# Designing a nanobody against an ABM domain-containing protein

Target, an ABM domain-containing protein: MYARITHVKMTDVKAAVERINENKHLMTEMTGWISSRIVQVSDDEAMGIGFFQTKEDYEASEEQFGKIMGVMKDFMAGPPDVKSGNVLFHHEA

Starting nanobody, numbered sequentially along the chain: QVQLVESGGGLVQPGGSLRLSCAASGFISGIYVMGWYRQAPGKQRELVARFLFWGGTKYADSVKGRFTISGDNAKNTVYLQMNSLKPEDTAVYYCNAGEYDYSSGSGVYDYWGQGTQVTVSS

The predicted pose of the binder on its target:
Amino acid sequence: MYARITHVKMTDVKAAVERINENKHLMTEMTGWISSRIVQVSDDEAMGIGFFQTKEDYEASEEQFGKIMGVMKDFMAGPPDVKSGNVLFHHEA
Amino acid sequence: QVQLVESGGGLVQPGGSLRLSCAASGFISGIYVMGWYRQAPGKQRELVARFLFWGGTKYADSVKGRFTISGDNAKNTVYLQMNSLKPEDTAVYYCNAGEYDYSSGSGVYDYWGQGTQVTVSS
């Protein structure tokens, strides 16, 4: 399991997330996509976490991720910080 | 509508260099990808290089190590630095851009430039 972590400052986090919700098919079209969460970590900051079955699925998702970032572009107050890595611990309810 | 403004083509000797540029304007939402394709006489159009504005780059094997694509997100512009040019690089080079239009709830749109001739000849 592999994850993408995106931290971004935004002018309106709730409005940006609503626009993403209207375009959530961009995520379901990704092969090997498991789930995503978007967390408001302050008034003007969002943290997105996307999970993929394999690193190869994550790598293949780059184009779709570009479309998702484009959906939010006019809400961005600065450049996004994108990190990725292997999920070392996974436990569900 | 979307316009792609290309520049930088021309005639160059083998071993020379050229720099292509392409700027996109008039898009509805946002350009997420830009790149360069080329077509030589009697051949199919092929990808040369691709730049994802929030991702990586991709190159055709025949140009790796000689060509470098880069981009400027603020200007919706990409550049192709072509070094160590060979006669087999002679082709019409086409700028390509992809837009996802979220405002209509619909799809992906591809845009093409008019093409610029690159000729590598003694």

Every structure and binding effect described here was predicted by computation, not measured.

1. The first candidate was L52H, in CDR2, where the binder's Leu52 lay against target Glu62 and Glu63. The variant was predicted to be a far worse binder than the parent sequence, the best design so far. It had no reliable bound pose, so the contacts offered no explanation, though a flat, polar histidine may have fitted poorly in the leucine's space.

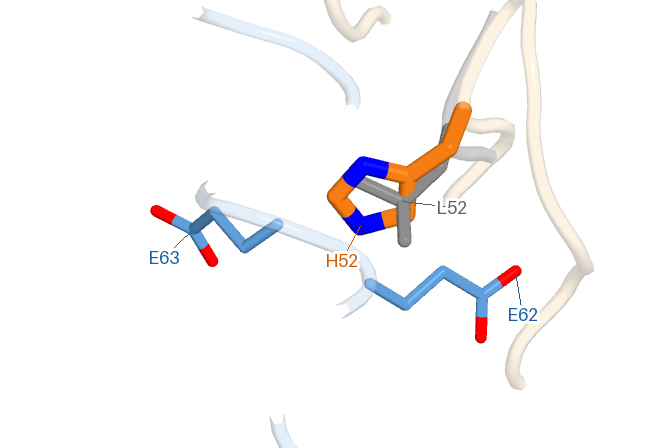
L52H beside target Glu62 and Glu63, with the old side chain gray, the new one orange and target residues blue. These views use one predicted model apiece and draw its polar contacts as dashes; the description keeps to bonds found in a majority of the models.

2. Y32R replaced a CDR1 tyrosine that hydrogen-bonded to target Glu63 and rested along the helix at Glu63, Gly66 and Lys67. Our model estimated that the swap greatly diminished binding. No trustworthy complex emerged. Arginine might have paired with Glu63, but it gave up the ring and probably brought a positive charge close to Lys67.

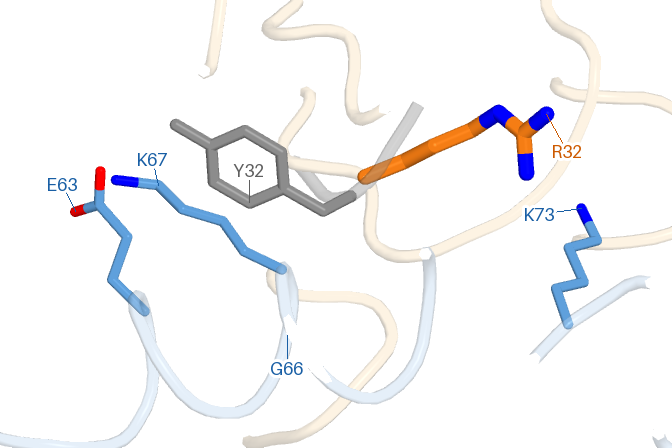
Y32R laid onto the parent's pose, with target Glu63, Gly66, Lys67 and Lys73.

3. G55R put a long, charged side chain on a CDR2 glycine that only grazed target Glu62. With this swap, predicted binding appeared sharply diminished. The nanobody could not be placed with confidence; the loop may have needed glycine's small size or its backbone freedom.

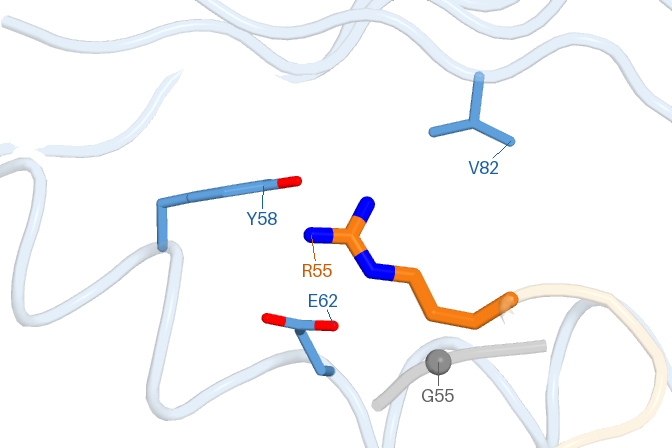
G55R with target Tyr58, Glu62 and Val82.

4. Y109D changed a CDR3 tyrosine that made no consistent contact with the target. This candidate was computed to be a much poorer binder than the parent sequence, and its pose was uncertain. No lost contact explained that, but the ring may have supported the nanobody's own loop.

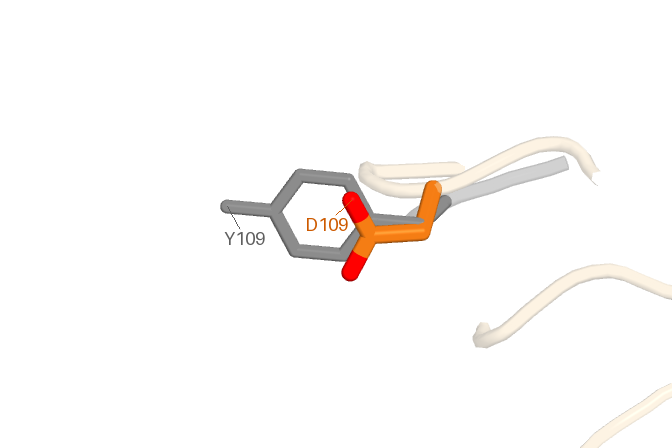
Y109D laid onto the parent's pose, with no target residue near enough to draw.

5. Y102G removed a CDR3 side chain that hydrogen-bonded to target Arg19 and leaned on Arg19 and Val71. The model estimated that binding fell. Gly102 merely brushed target Asn23 and Val71. The binder's Trp54 picked up target Met76, which apparently did not make up for the missing ring and hydroxyl.

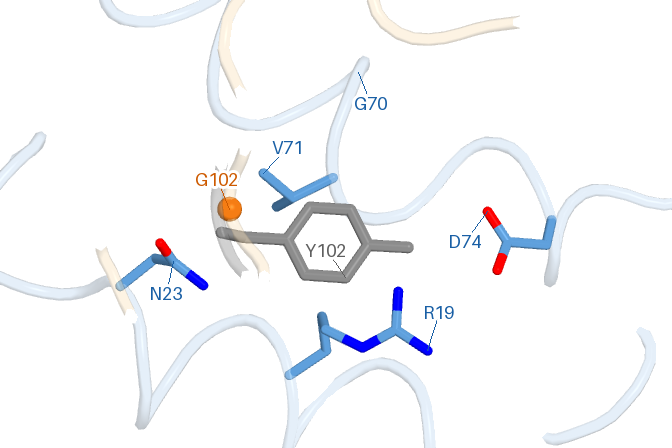
Y102G with target Arg19, Asn23, Gly70, Val71 and Asp74.

6. G55K returned to the CDR2 glycine at the edge of target Glu62. With lysine there, modelled binding appeared greatly reduced, and no dependable pose was found. As with arginine, a nearby acid seemed insufficient to pay for a long, basic side chain in this loop.

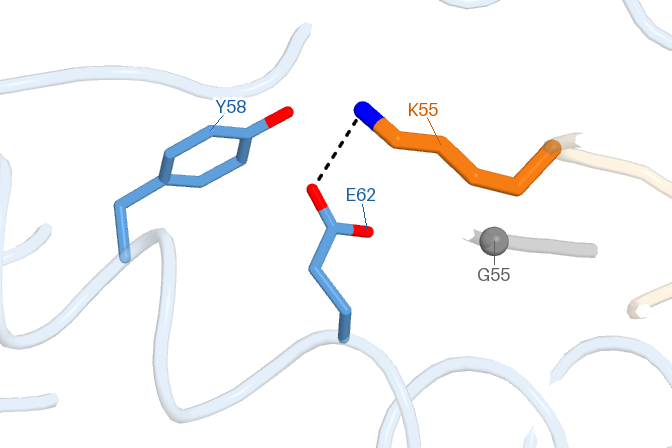
G55K with target Tyr58 and Glu62.

7. G56S altered the next CDR2 glycine, whose backbone hydrogen-bonded to target Glu62. The variant was predicted to be a better binder and became the parent sequence. Ser56 also hydrogen-bonded to Glu62, and a small hydroxyl plausibly suited that carboxylate. The neighbouring contacts differed too: in models of this new parent, the binder's Phe53 joined the interface and Trp54 reached target Phe65, Pro80 and Val82, so the gain may partly have reflected a reseated loop.

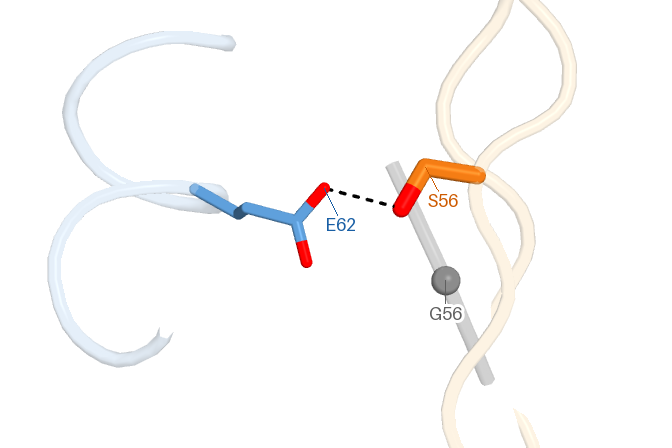
G56S with target Glu62.

8. F53P, made with Ser56 in place, replaced the CDR2 ring lying against target Met69, Lys73, Met76 and Pro80. Our model estimated a large loss of binding and gave no reliable complex. Proline probably left this largely nonpolar patch uncovered while also constraining the loop's backbone.

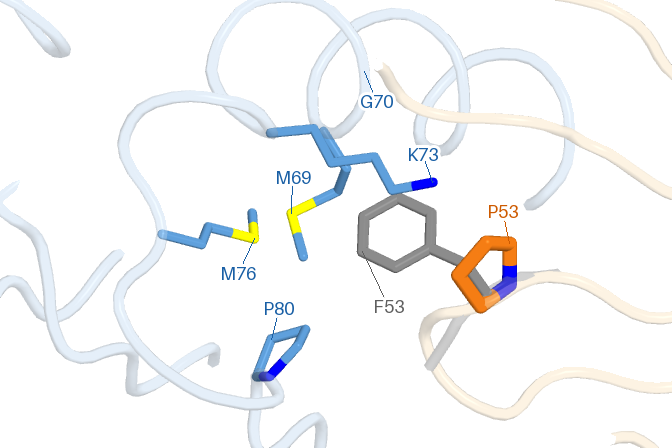
F53P laid onto the parent's pose, with target Met69, Gly70, Lys73, Met76 and Pro80.

9. W54F shrank the adjacent CDR2 aromatic, which touched target Phe65, Gly66, Met69, Pro80 and Val82. With the smaller ring, predicted binding appeared diminished. Phe54 kept Met69 and Pro80 but traded the rest for target Lys73 and Met76. The broader indole was likely better able to cover the surface toward Phe65 and Val82.

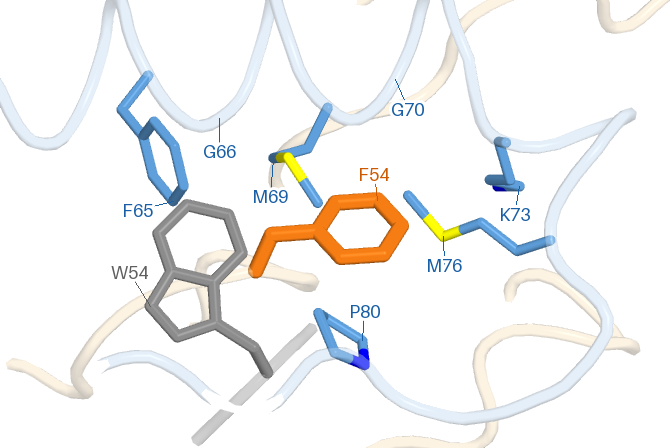
W54F with target Phe65, Gly66, Met69, Gly70, Lys73, Met76 and Pro80.

10. Y32G stripped away the CDR1 ring, which in this parent rested on target Gly66 and Lys67. The candidate was computed to be a far weaker binder than the parent sequence, with no credible pose. A helical glycine such as Gly66 leaves a flat spot that a ring can cover, and losing that cover was a plausible cause.

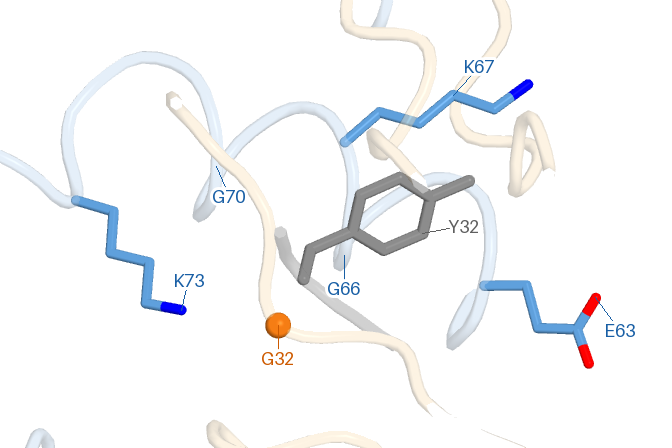
Y32G laid onto the parent's pose, with target Glu63, Gly66, Lys67, Gly70 and Lys73.

11. F53E put an acid where the CDR2 phenylalanine met target Met69, Lys73, Met76 and Pro80. The model estimated that this diminished binding. Glu53 formed a salt bridge with Lys73 but gave up the methionines and proline, suggesting that nonpolar contact was worth more here than a charge pair.

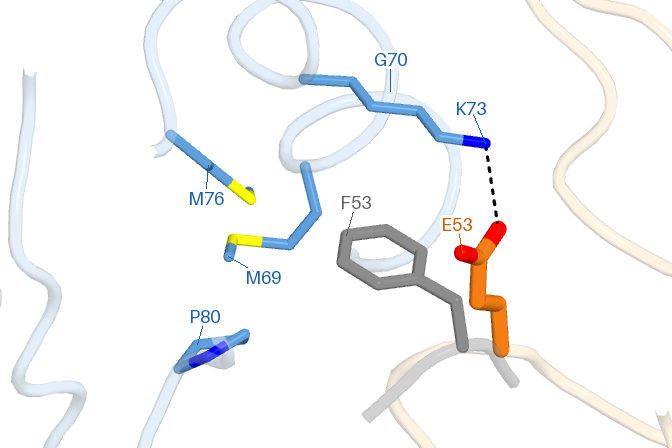
F53E with target Met69, Gly70, Lys73, Met76 and Pro80.

12. F53W offered a larger ring to that same target patch. In its presence, predicted binding appeared essentially unaffected, and the parent kept Phe53. Trp53 lay against target Met69, Gly70, Lys73 and Met76 and hydrogen-bonded to the Gly66 backbone, but no longer reached Pro80. Either aromatic seemed to cover the patch adequately.

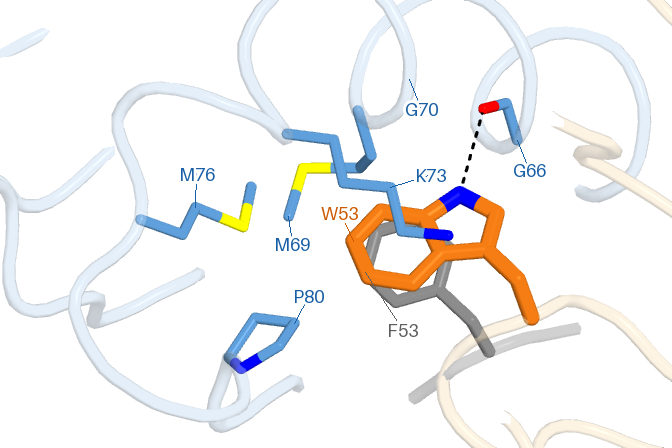
F53W with target Gly66, Met69, Gly70, Lys73, Met76 and Pro80.

13. Y100R replaced a CDR3 tyrosine that hydrogen-bonded to target Asn23 and nestled against Leu26, Lys67 and Val71. The variant was predicted to bind far worse than the parent sequence. Its pose was unresolved, but a positive charge would probably have been unwelcome between nonpolar side chains and a lysine.

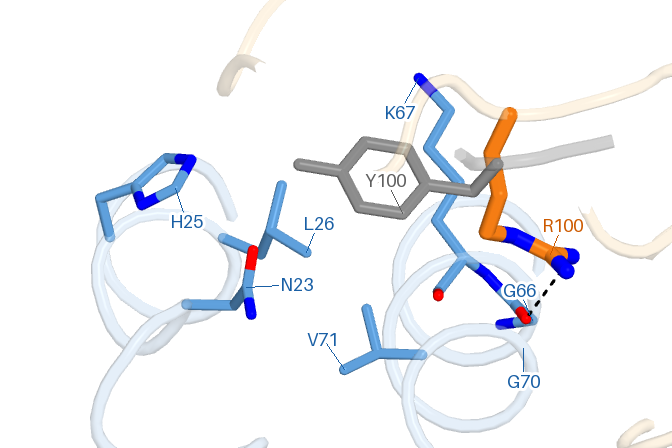
Y100R with target Asn23, His25, Leu26, Gly66, Lys67, Gly70 and Val71.

14. I31D changed a CDR1 isoleucine that hydrogen-bonded through its backbone to target Lys73. Our model estimated that the swap weakened binding. Asp31 made a salt bridge with Lys73, but the nanobody sat in a different pose, so the loss could not be pinned on a particular contact. Pairing an acid with this lysine had again brought no net benefit.

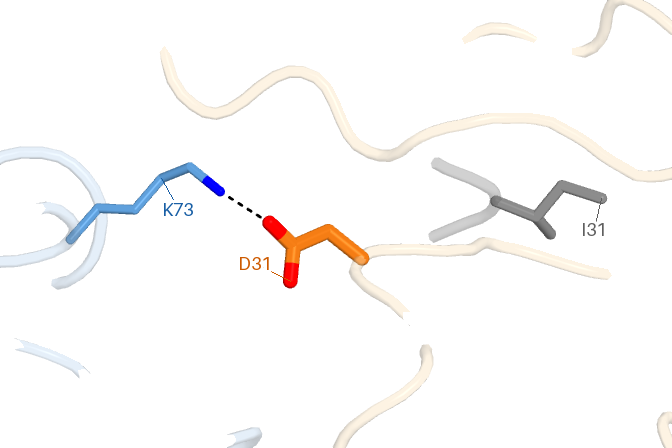
I31D with target Lys73, the parent laid onto the candidate's pose.

15. R50K exchanged the CDR2 arginine that formed salt bridges with target Glu62 and Glu63. With lysine in its place, computed binding appeared about the same, and the parent retained Arg50. Lys50 paired with Glu63 alone, while the binder's Trp54 gained target Met76. Keeping a positive charge near these acids seemed to matter more than which side chain supplied it.

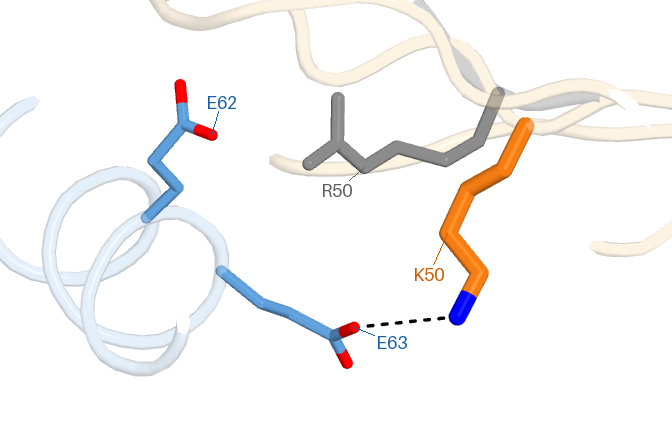
R50K with target Glu62 and Glu63.

16. G30V added a branched side chain to a CDR1 glycine that had no persistent target contact. This candidate was predicted to be a better binder and became the parent sequence, now carrying G30V/G56S. Val30 settled against target Gly70, as did the binder's Phe53, and the backbone of Gly105 in CDR3 hydrogen-bonded to target His25. The binder's Arg50 lost its salt bridge to Glu63. Covering the exposed helix at Gly70 probably helped, though the other adjustments may have contributed.

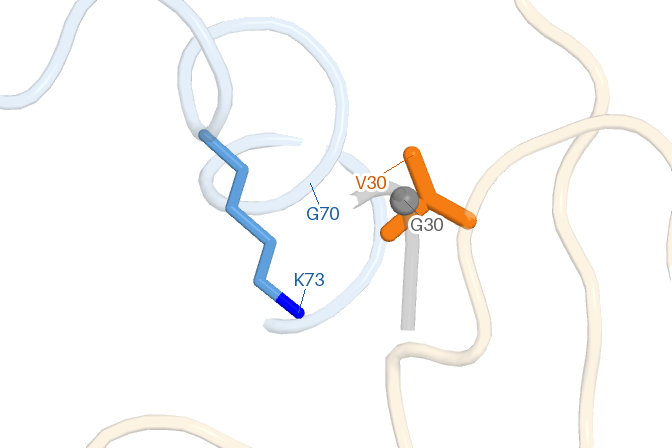
G30V with target Gly70 and Lys73.

17. Y102D placed an acid where the CDR3 tyrosine hydrogen-bonded to target Arg19 and lay against Arg19 and Val71. The model estimated that binding dropped. Asp102 only skimmed target Arg19, Asn23 and Val71, forming no salt bridge. Like glycine earlier, it was probably too short to do the tyrosine's work.

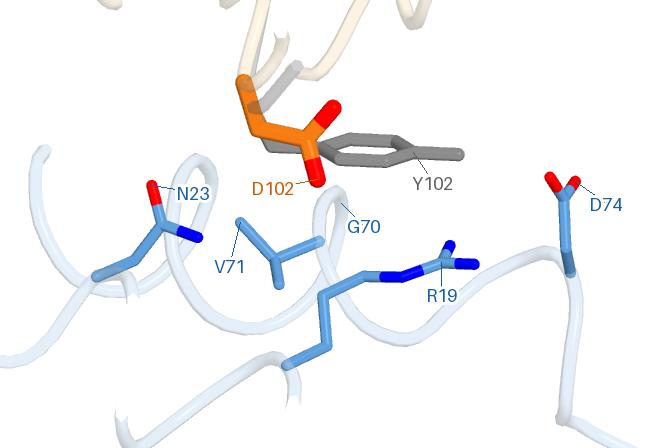
Y102D with target Arg19, Asn23, Gly70, Val71 and Asp74.

18. R50I made a nonpolar residue of the CDR2 arginine, by now paired only with target Glu62. With isoleucine there, predicted binding appeared diminished. Ile50 scarcely reached target Glu63, and the hydrogen bond from binder Gly105 to target His25 disappeared. Set beside the tolerated lysine, this pointed to a need for positive charge and reach.

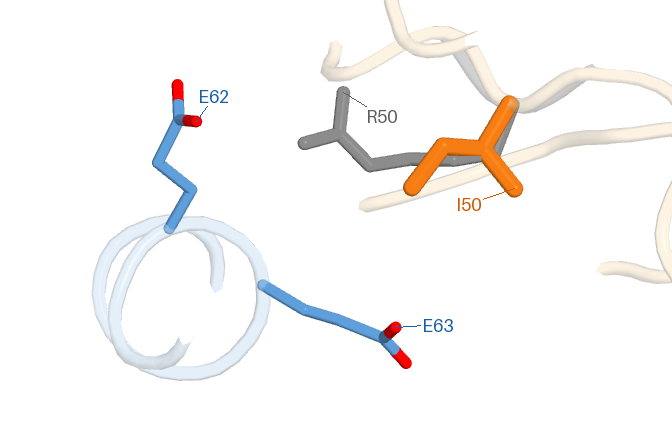
R50I with target Glu62 and Glu63.

19. Y32V substituted a compact side chain for the CDR1 ring spanning target Glu63, Gly66 and Lys67. The variant was computed to be a far worse binder than the parent sequence. Val32 touched only Gly66. In CDR3, Tyr100 lost its hydrogen bond to target Asn23 and its contact with Val71, and Gly105 let go of target His25, although the binder's Arg50 regained Glu63. With arginine and glycine also poorly tolerated, the tyrosine seemed both to cover the helix and to help position CDR3.

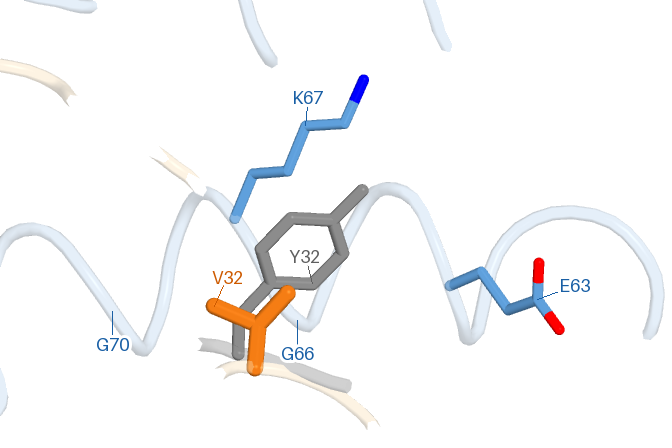
Y32V with target Glu63, Gly66, Lys67 and Gly70.

The best design overall was G30V/G56S, which had a confidently modelled interface and was predicted to bind far better than the starting nanobody.

Final sequence: QVQLVESGGGLVQPGGSLRLSCAASGFISVIYVMGWYRQAPGKQRELVARFLFWGSTKYADSVKGRFTISGDNAKNTVYLQMNSLKPEDTAVYYCNAGEYDYSSGSGVYDYWGQGTQVTVSS

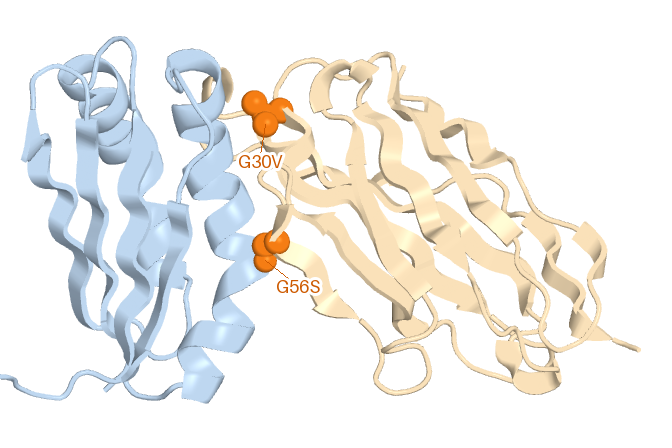
The final complex, with the target pale blue, the binder pale orange and the side chains of binder Val30 and Ser56 as orange spheres.

The predictions favored a binder that laid aromatic rings along the target helix from Glu62 to Lys73 and over the surfaces flanking it. Binder Tyr32 covered target Gly66 and Lys67, phenylalanine or tryptophan at position 53 covered Met69 and Met76, and Trp54 extended to Phe65, Pro80 and Val82. In CDR3, Tyr100 and Tyr102 combined contact at target Val71 with hydrogen bonds to Asn23 and Arg19, respectively. The target's acidic Glu62 and Glu63 were best met by arginine or lysine at binder position 50, with leucine kept at 52 and serine at 56, while valine at 30 suited target Gly70.

The predictions disfavored shrinking the binder's interface aromatics or trading them for charges, even where a salt bridge formed. They also argued against histidine at 52, proline at 53, long basic residues in place of Gly55, isoleucine at 50, and aspartate at 31 or 109, although Tyr109 had no regular contact with the target. The predicted gains came from small side chains added at Gly30 and Gly56, with the aromatic residues all retained.